# Mutating a minibinder against a Shewanella DUF2846 protein

The target is a DUF2846 domain-containing protein from Shewanella.

Target sequence: MKYLKLITLIAIMSLSGCAGKPFITPSTQQVIELPQADKAQIIFLNPANSISGAFLVGLYDVKGEDKTFYGMLGSKTMMVQNVEPGHHLFMSHTTLPSVATFLNADVEAGKRYYVLLRYIYGNGFQLRPIKTELEGKFNPEFSPQNPEFDSWLEKLKLVDQTEQVSVWYKDYKSNVDEAQAEAWTQWQNKDASQKSQLTLGKDDFLTPKTTRL

Starting binder, a helical minibinder of 93 residues: MLRKVFKNEKHLDKFLEQFEIFLEMNKENIDFDKVKLDEMPEDEYKFFIDFMFAPLSKEEKERVGEFIKKNGIKTMQEMVEAIAELVKELEKE

Computed backbone of the complex, before any changes:
Amino acid sequence: MKYLKLITLIAIMSLSGCAGKPFITPSTQQVIELPQADKAQIIFLNPANSISGAFLVGLYDVKGEDKTFYGMLGSKTMMVQNVEPGHHLFMSHTTLPSVATFLNADVEAGKRYYVLLRYIYGNGFQLRPIKTELEGKFNPEFSPQNPEFDSWLEKLKLVDQTEQVSVWYKDYKSNVDEAQAEAWTQWQNKDASQKSQLTLGKDDFLTPKTTRL
Amino acid sequence: MLRKVFKNEKHLDKFLEQFEIFLEMNKENIDFDKVKLDEMPEDEYKFFIDFMFAPLSKEEKERVGEFIKKNGIKTMQEMVEAIAELVKELEKE
């Protein structure tokens, strides 16, 4: 049967009060450590407050043909990644539609940077840099001066990833790779202005505002 | 019937492939019975249609919306069950 796995999944969902293992769990400590002296600290924010924003989105760091799977974010969650300083190509992947998007980054050791996960109607979920250095046209949505920014930092739940993210990725890596390839073609067709709006620059760091964040 | 929504076989195949991946990612983190399609604000409902049926054309998405209303589908779980019936029909073709 061509669709046996899908039928089986739906049947399992219908039959049980399913107590399967989750992909993400709230962190026991809702505190983000200060940046390490030798690493850049990237905080990914998903403030989506709609029911569709409850769906999980994958986050990746792309390195040529390889990528590191950071894990997943759901509605009103955030995650912290401590990365090597320098250049990164971050990627989000939405499963339905199966769409990936890129964020270019150049980051410094000992600094904290913020990345916003935003749904753009017709384009799926995108990664957007929170920019403190204003170049060209300013978009106030992606600024620390966005009135919602402090609210996100206060209210979003920090999550930990479970082993289930690795299990999922092993099964579906080829689908993620396909979405990545399509996104790369689209990225290459962007002009410099478009790429600049999707770039987190070295000077876009922020001083932690509270003990929590 | 939901089968009639899908006129383009490529759109149908892509939707079902992506829907399987979506279920695997989300089945343990969302209670689909608690996702109330008939209680969503209009903007969230339009987002839901655009998101869940992204491989479909605009016309196909409109037919999905009509199907949901005509069949009294109120929850995401009921929508998932309608998709299950679609798959059963496809296995008979």

The site spans the target's largely hydrophobic N-terminal helix, a stretch from Ser50 to Gly58, a loop from Thr95 to Ser98, Tyr119 and Tyr121, and a helix carrying Trp168, Tyr172 and Asn175. All structures and binding changes here come from a computational model, and none is measured. Each round mutates the running best, which is initially the starting binder.

## Round 1: Gln18Tyr and Met52Tyr

Gln18Tyr with Met52Tyr is predicted to render the binder less potent. Both original residues rest against target Leu96, and Gln18 also hydrogen-bonds to the backbone of target Ser98. Two rings may crowd this loop, but the variant cannot be placed reliably. The pair is dropped.

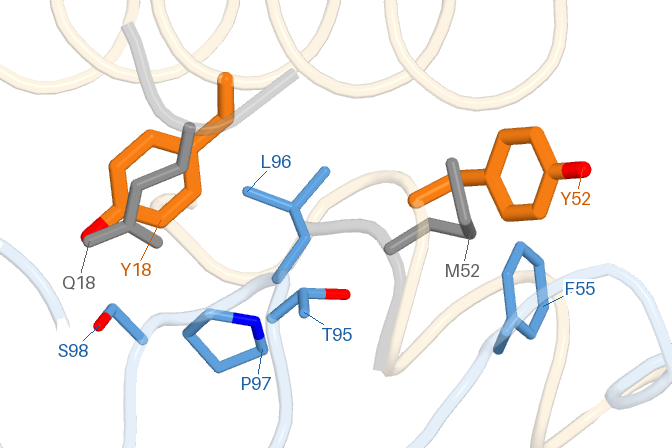
Gln18Tyr and Met52Tyr, with old side chains in gray, new ones in orange and target residues, including Leu96 and Ser98, in blue. The close-ups each come from a single predicted structure, whose polar contacts are dashed; a bond that most other predictions lack is treated as absent in the text.

## Round 2: Lys27Glu

From what the model says, Lys27Glu likely diminishes binding. Lys27, in the binder's first helix, lies against target Leu9 and Met13. Glutamate offers less hydrocarbon for that greasy surface, a possible cause, though its own contacts are uncertain. Lysine stays.

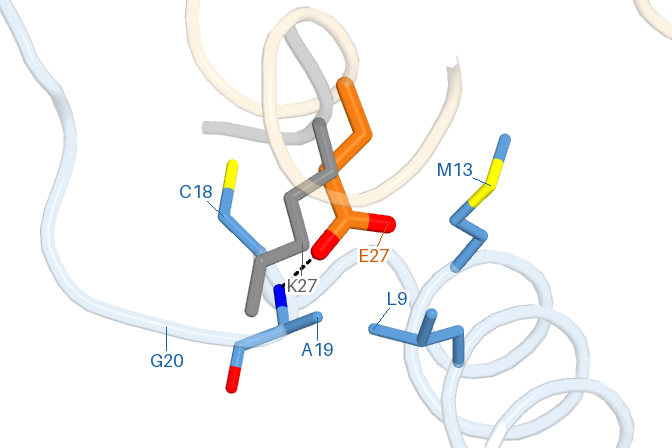
Lys27Glu beside target Leu9, Met13 and Cys18.

## Round 3: Asn29Leu and Glu44Asn

What Asn29Leu and Glu44Asn do to predicted binding is weaken it. Beforehand, Asn29 in the first helix touches target Leu56, and Glu44 in the second touches target Ser50. No dependable structure emerges, and neither mutation can be singled out. Both are discarded.

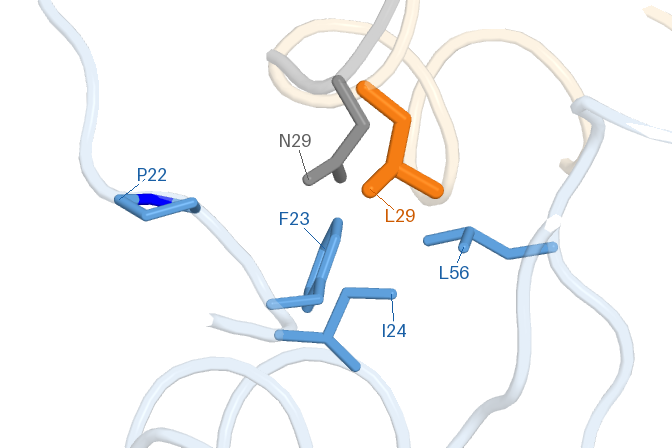
Asn29Leu, laid onto the earlier design's pose, near target Phe23 and Leu56.

## Round 4: Met25Ile

Met25Ile renders the binder less potent in the model. Met25 reaches from the first helix into a pocket of target Leu56, Met72, Thr95 and Trp168. Shorter, branched isoleucine may fit less well, although the variant's placement is too uncertain to show this. Methionine stays.

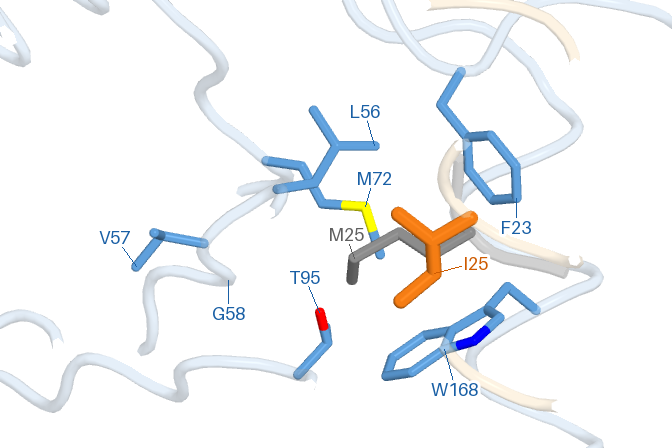
Met25Ile among target Leu56, Met72, Thr95 and Trp168.

## Round 5: Phe47Glu

According to the model, Phe47Glu likely enhances binding by a large margin. Phe47, in the second helix, sits against target Ser52 and Tyr119. Glutamate instead hydrogen-bonds to target Ser52 and leans on Tyr121, suggesting that this hydroxyl-rich patch prefers an acceptor to a bare ring.

The interface also shifts. Binder Phe51 trades target Thr94 and Pro97 for Ser52, binder Met76 reaches target Phe55, and binder Lys14 loses its salt bridge to target Glu178. This variant becomes the running best.

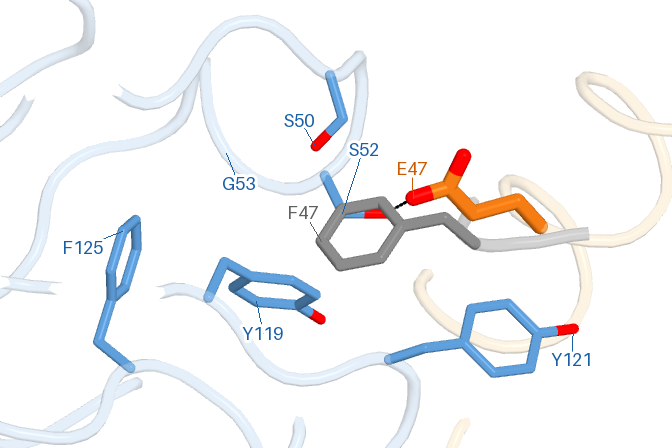
Phe47Glu with target Ser52, Tyr119 and Tyr121.

## Round 6: Gln18Glu

What Gln18Glu does to computed binding is weaken it. Glutamate keeps the hydrogen bond to the target's Ser98 backbone and adds contact with its Leu96 and Pro97. Elsewhere, binder Glu20 gains a salt bridge to target Lys5, while binder Asn29 loses its bond to target Ala54. Placing a charge against a mostly nonpolar loop may outweigh the gains. Glutamine stays.

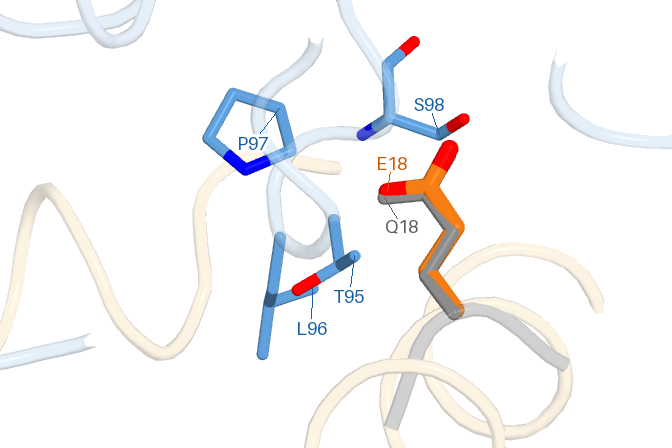
Gln18Glu against target Leu96, Pro97 and Ser98.

## Round 7: Gln18Met and Leu90Met

Gln18Met with Leu90Met is expected to render the binder less potent. Met18 touches target Leu96 and Ser98 but gives up the backbone hydrogen bond. Met90, in the fourth helix, reaches target Tyr3, where leucine has no steady contact in the running best. The lost bond is a plausible cause, but the two effects are not separated. Neither mutation is kept.

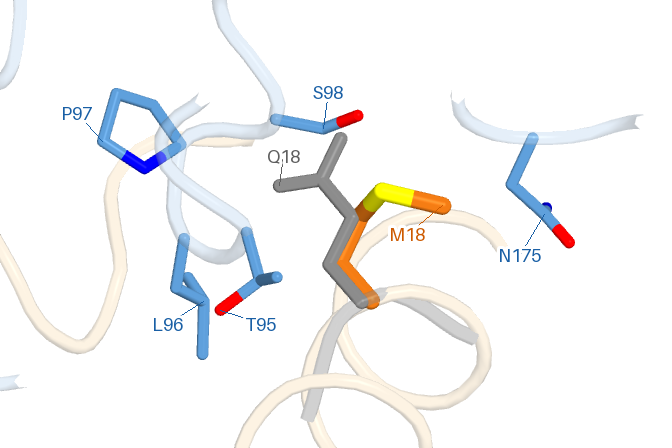
Gln18Met near target Leu96, Ser98 and Asn175.

## Round 8: Phe22Met

The model indicates that Phe22Met likely diminishes binding. Either side chain contacts target Phe55 and Leu96 from the first helix, so the partners alone do not explain the loss. A broad, rigid ring may cover them better than a flexible chain. Phenylalanine stays.

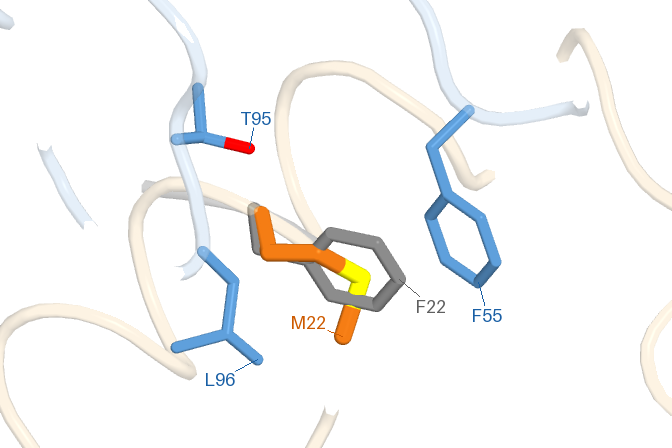
Phe22Met with target Phe55, Thr95 and Leu96.

## Round 9: Gln18Glu and Met25Tyr

What Gln18Glu and Met25Tyr do to predicted binding is weaken it severely. The original residues engage target Ser98 and the pocket beside target Trp168, and their replacements cannot be located with confidence. Gln18Glu alone costs less in round 6, so tyrosine probably adds to the damage, perhaps by overfilling the pocket. The running best stands.

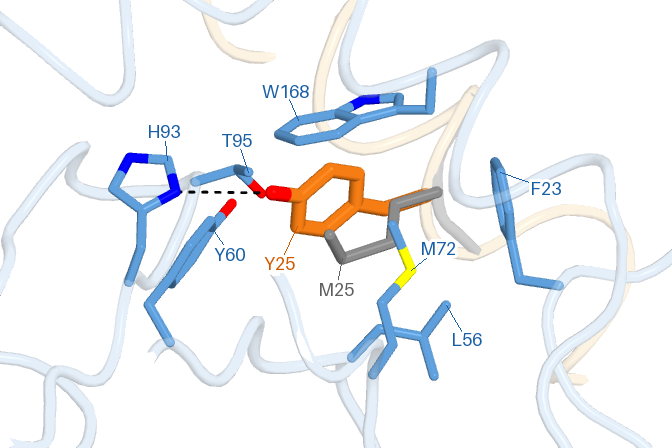
Met25Tyr among target Leu56, Met72, His93 and Trp168.

## Round 10: Gln18His

Gln18His leaves the binder's predicted potency about the same. Histidine preserves the hydrogen bond to the target's Ser98 backbone and also touches its Pro97, while a few contacts shift elsewhere. A polar, mostly uncharged side chain seems able to stand in for glutamine. With no clear gain, Gln18 stays.

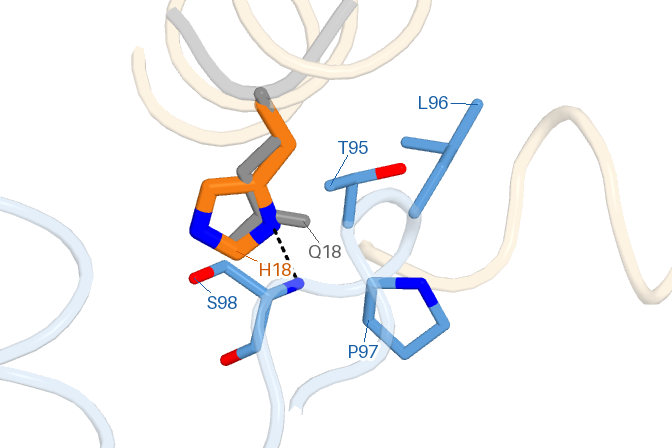
Gln18His beside target Pro97 and Ser98.

## Round 11: Ile21Met and Glu91Asp

From what the model says, Ile21Met with Glu91Asp likely enhances binding. Met21, in the first helix, retains isoleucine's contacts with target Thr95, Trp168, Tyr172 and Asn175. It also reaches target His93, and its backbone hydrogen-bonds to target Trp168. Near the binder's C-terminus, Asp91 keeps target Met1 but loses Ile7, which binder Lys88 now touches. Binder Gln77 gains a hydrogen bond to target Ser14.

Methionine's reach may explain the gain, though it is not tested alone. Both mutations enter the running best.

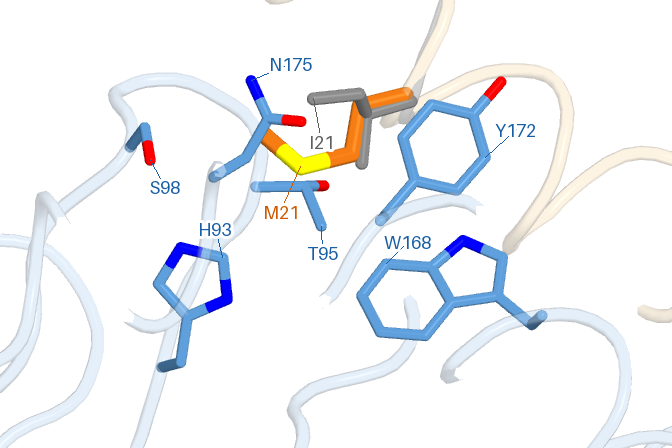
Ile21Met with target His93, Thr95, Trp168, Tyr172 and Asn175.

## Round 12: Glu24Val and Met25Asn

The computed effect of Glu24Val with Met25Asn is to weaken binding greatly. Val24 touches target Leu9 and Tyr172, as glutamate does. Asn25 hydrogen-bonds to target Thr95 but no longer reaches Leu56, and binder Met21 loses its contact with target His93 and its bond to Trp168. A short polar group likely suits this hydrophobic pocket poorly, although valine may share the blame. Both are dropped.

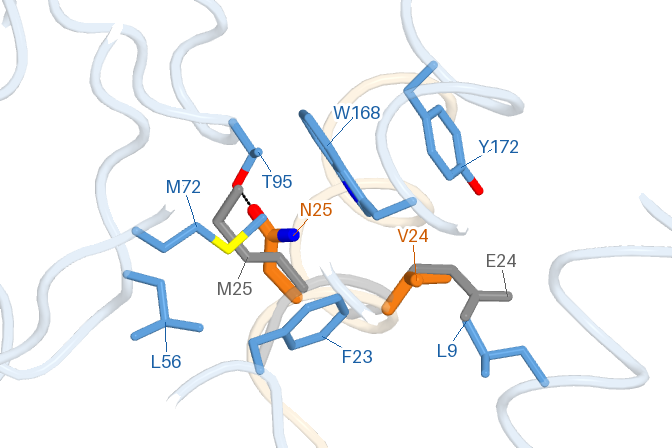
Met25Asn and Glu24Val with target Leu9, Leu56, Thr95, Trp168 and Tyr172.

## Round 13: His11Lys and Asp91Glu

His11Lys with Asp91Glu is predicted to render the binder more potent. Neither residue at binder position 11 holds a lasting contact with the target. The restored Glu91 still touches target Met1 and adds hydrogen bonds to the backbone of target Lys2 and Tyr3, plausibly because it reaches farther than aspartate. A few nonpolar contacts lapse elsewhere, and an indirect contribution from Lys11 cannot be excluded. Both mutations are carried forward.

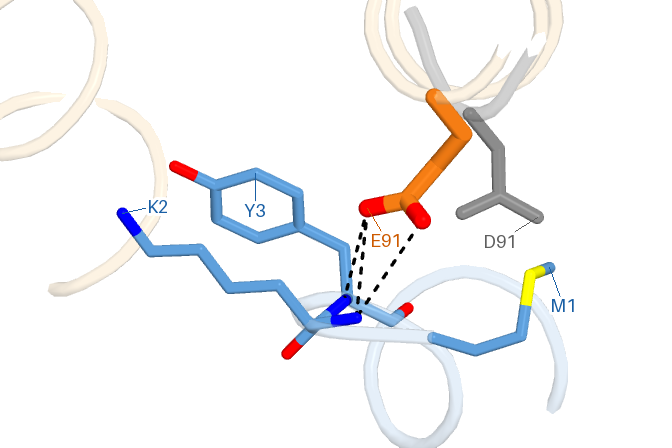
Asp91Glu next to target Met1, Lys2 and Tyr3.

## Round 14: Met25Val

By the model's account, Met25Val likely diminishes binding. Valine keeps target Leu56, Met72 and Trp168 and gains Phe23, but loses Thr95. Together with the isoleucine result, this suggests that hydrophobicity is not enough and that the pocket favors a long, unbranched chain. Met25 stays.

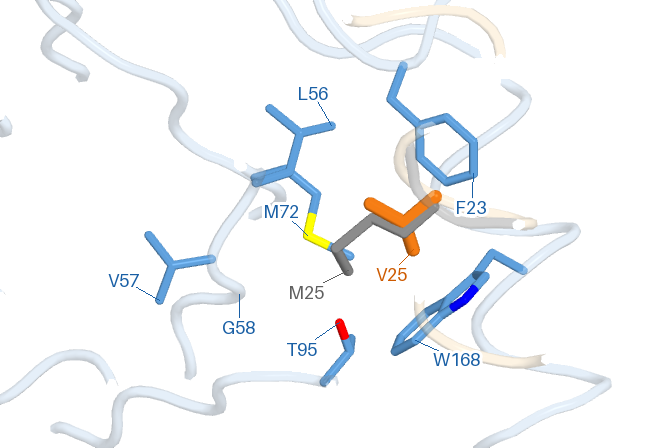
Met25Val among target Phe23, Leu56, Met72, Thr95 and Trp168.

## Round 15: Asp13Phe

What Asp13Phe does to modelled binding is leave it roughly as is. Asp13, early in the first helix, forms a salt bridge with target Lys2 and a hydrogen bond with target Tyr3. Phenylalanine replaces both with packing against that tyrosine, apparently an even trade. Aspartate is retained.

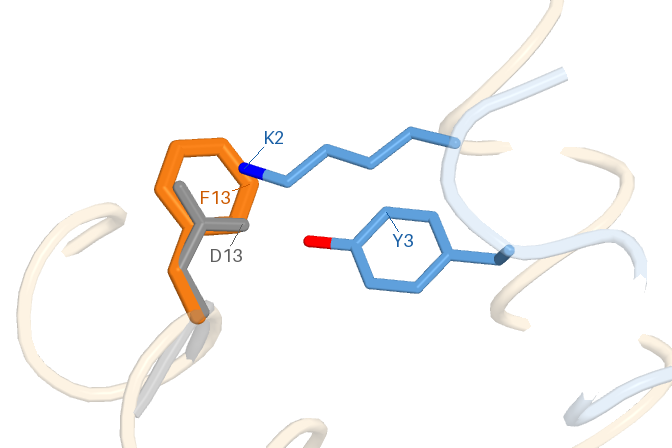
Asp13Phe beside target Lys2 and Tyr3.

## Round 16: Glu17Asp

Glu17Asp renders the binder neither clearly more nor less potent in the prediction. Both first-helix side chains hydrogen-bond to target Asn175, and the shorter one no longer sits close to the like charge of target Glu178. That repulsion therefore seems to cost little. Glu17 stays.

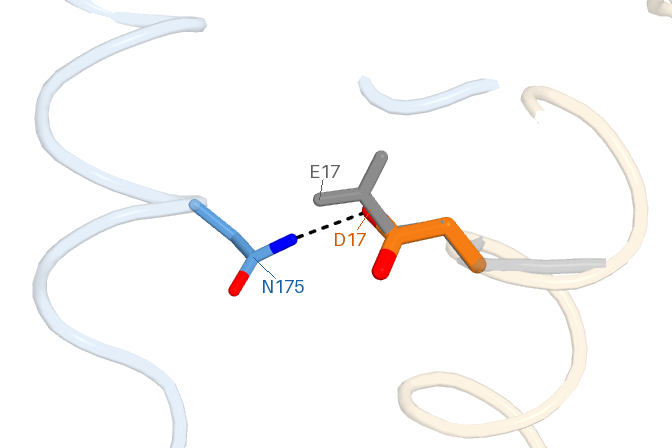
Glu17Asp with target Asn175.

## Round 17: Leu23Glu and Glu81Asp

The model suggests that Leu23Glu with Glu81Asp likely diminishes binding. Leu23 covers Leu9, Ile10 and Met13 on the target's N-terminal helix, whereas glutamate reaches only Met13. In the binder's fourth helix, Asp81 loses the hydrogen bond that Glu81 makes to target Ser14. Either loss could matter, and neither mutation is kept.

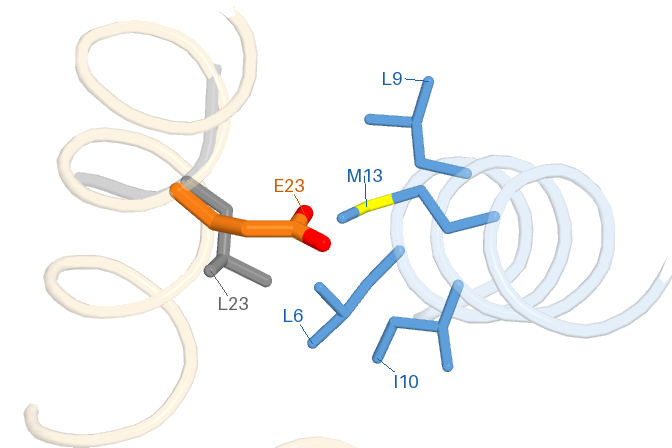
Leu23Glu against target Leu6, Leu9, Ile10 and Met13.

## Round 18: Leu12Arg and Asp31Glu

What Leu12Arg and Asp31Glu are expected to do to binding is weaken it. Position 12 in the first helix and position 31 in the following loop make no persistent target contact before or after, so direct contacts offer no explanation. Binder Asp50 does let go of target Tyr121, hinting at an indirect shift. The pair is dropped.

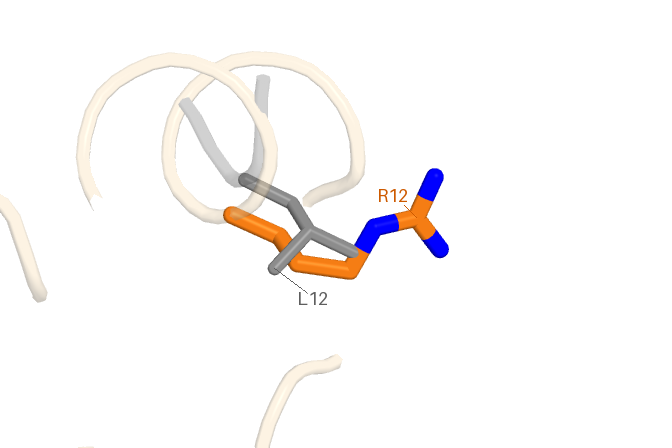
Leu12Arg, with no target residue close enough to be drawn.

## The final design

The overall best is the round 13 design, which differs from the start by His11Lys, Ile21Met and Phe47Glu. It is predicted to bind far better than the starting binder, and its interface is modelled with confidence.

Final sequence: MLRKVFKNEKKLDKFLEQFEMFLEMNKENIDFDKVKLDEMPEDEYKEFIDFMFAPLSKEEKERVGEFIKKNGIKTMQEMVEAIAELVKELEKE

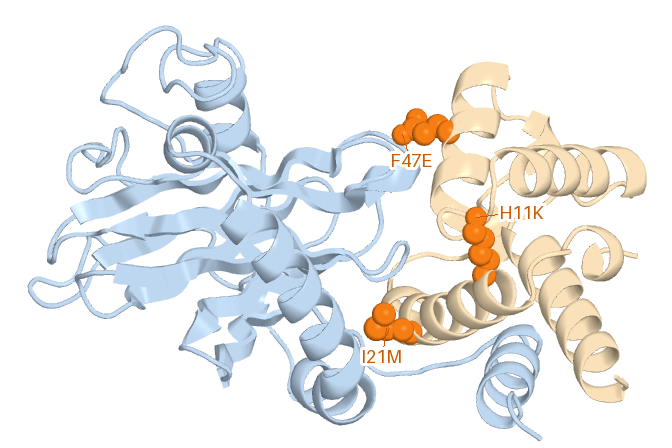
The whole final complex, with the target pale blue, the binder pale orange and side chains that differ from the start as orange spheres.

## What this target wants from a binder

The predictions favor a hydrophobic face on the binder's first helix. Long, flexible Met21 and Met25 fit around target Thr95 and Trp168, aromatic Phe22 covers target Phe55 and Leu96, and Leu23 and the hydrocarbon stem of Lys27 lie along the target's N-terminal helix.

Around that core, they favor polar side chains that reach a partner. The clearest case is binder Glu47 at target Ser52. Binder position 18 suits glutamine or histidine, bonded to the target's Ser98 backbone, and position 91 appears to suit glutamate, bonded to the target's N-terminal backbone. Support for Met21, Leu23 and Glu91 comes only from paired mutations. Binder positions 13 and 17 each tolerate the one replacement tried.

The predictions argue against branched, short polar or aromatic residues at binder position 25, against losing the ring at 22, and against negative charge at 18, 27 and probably 23. Extra contacts do not guarantee better predicted binding, and mutations away from the interface can still reduce it.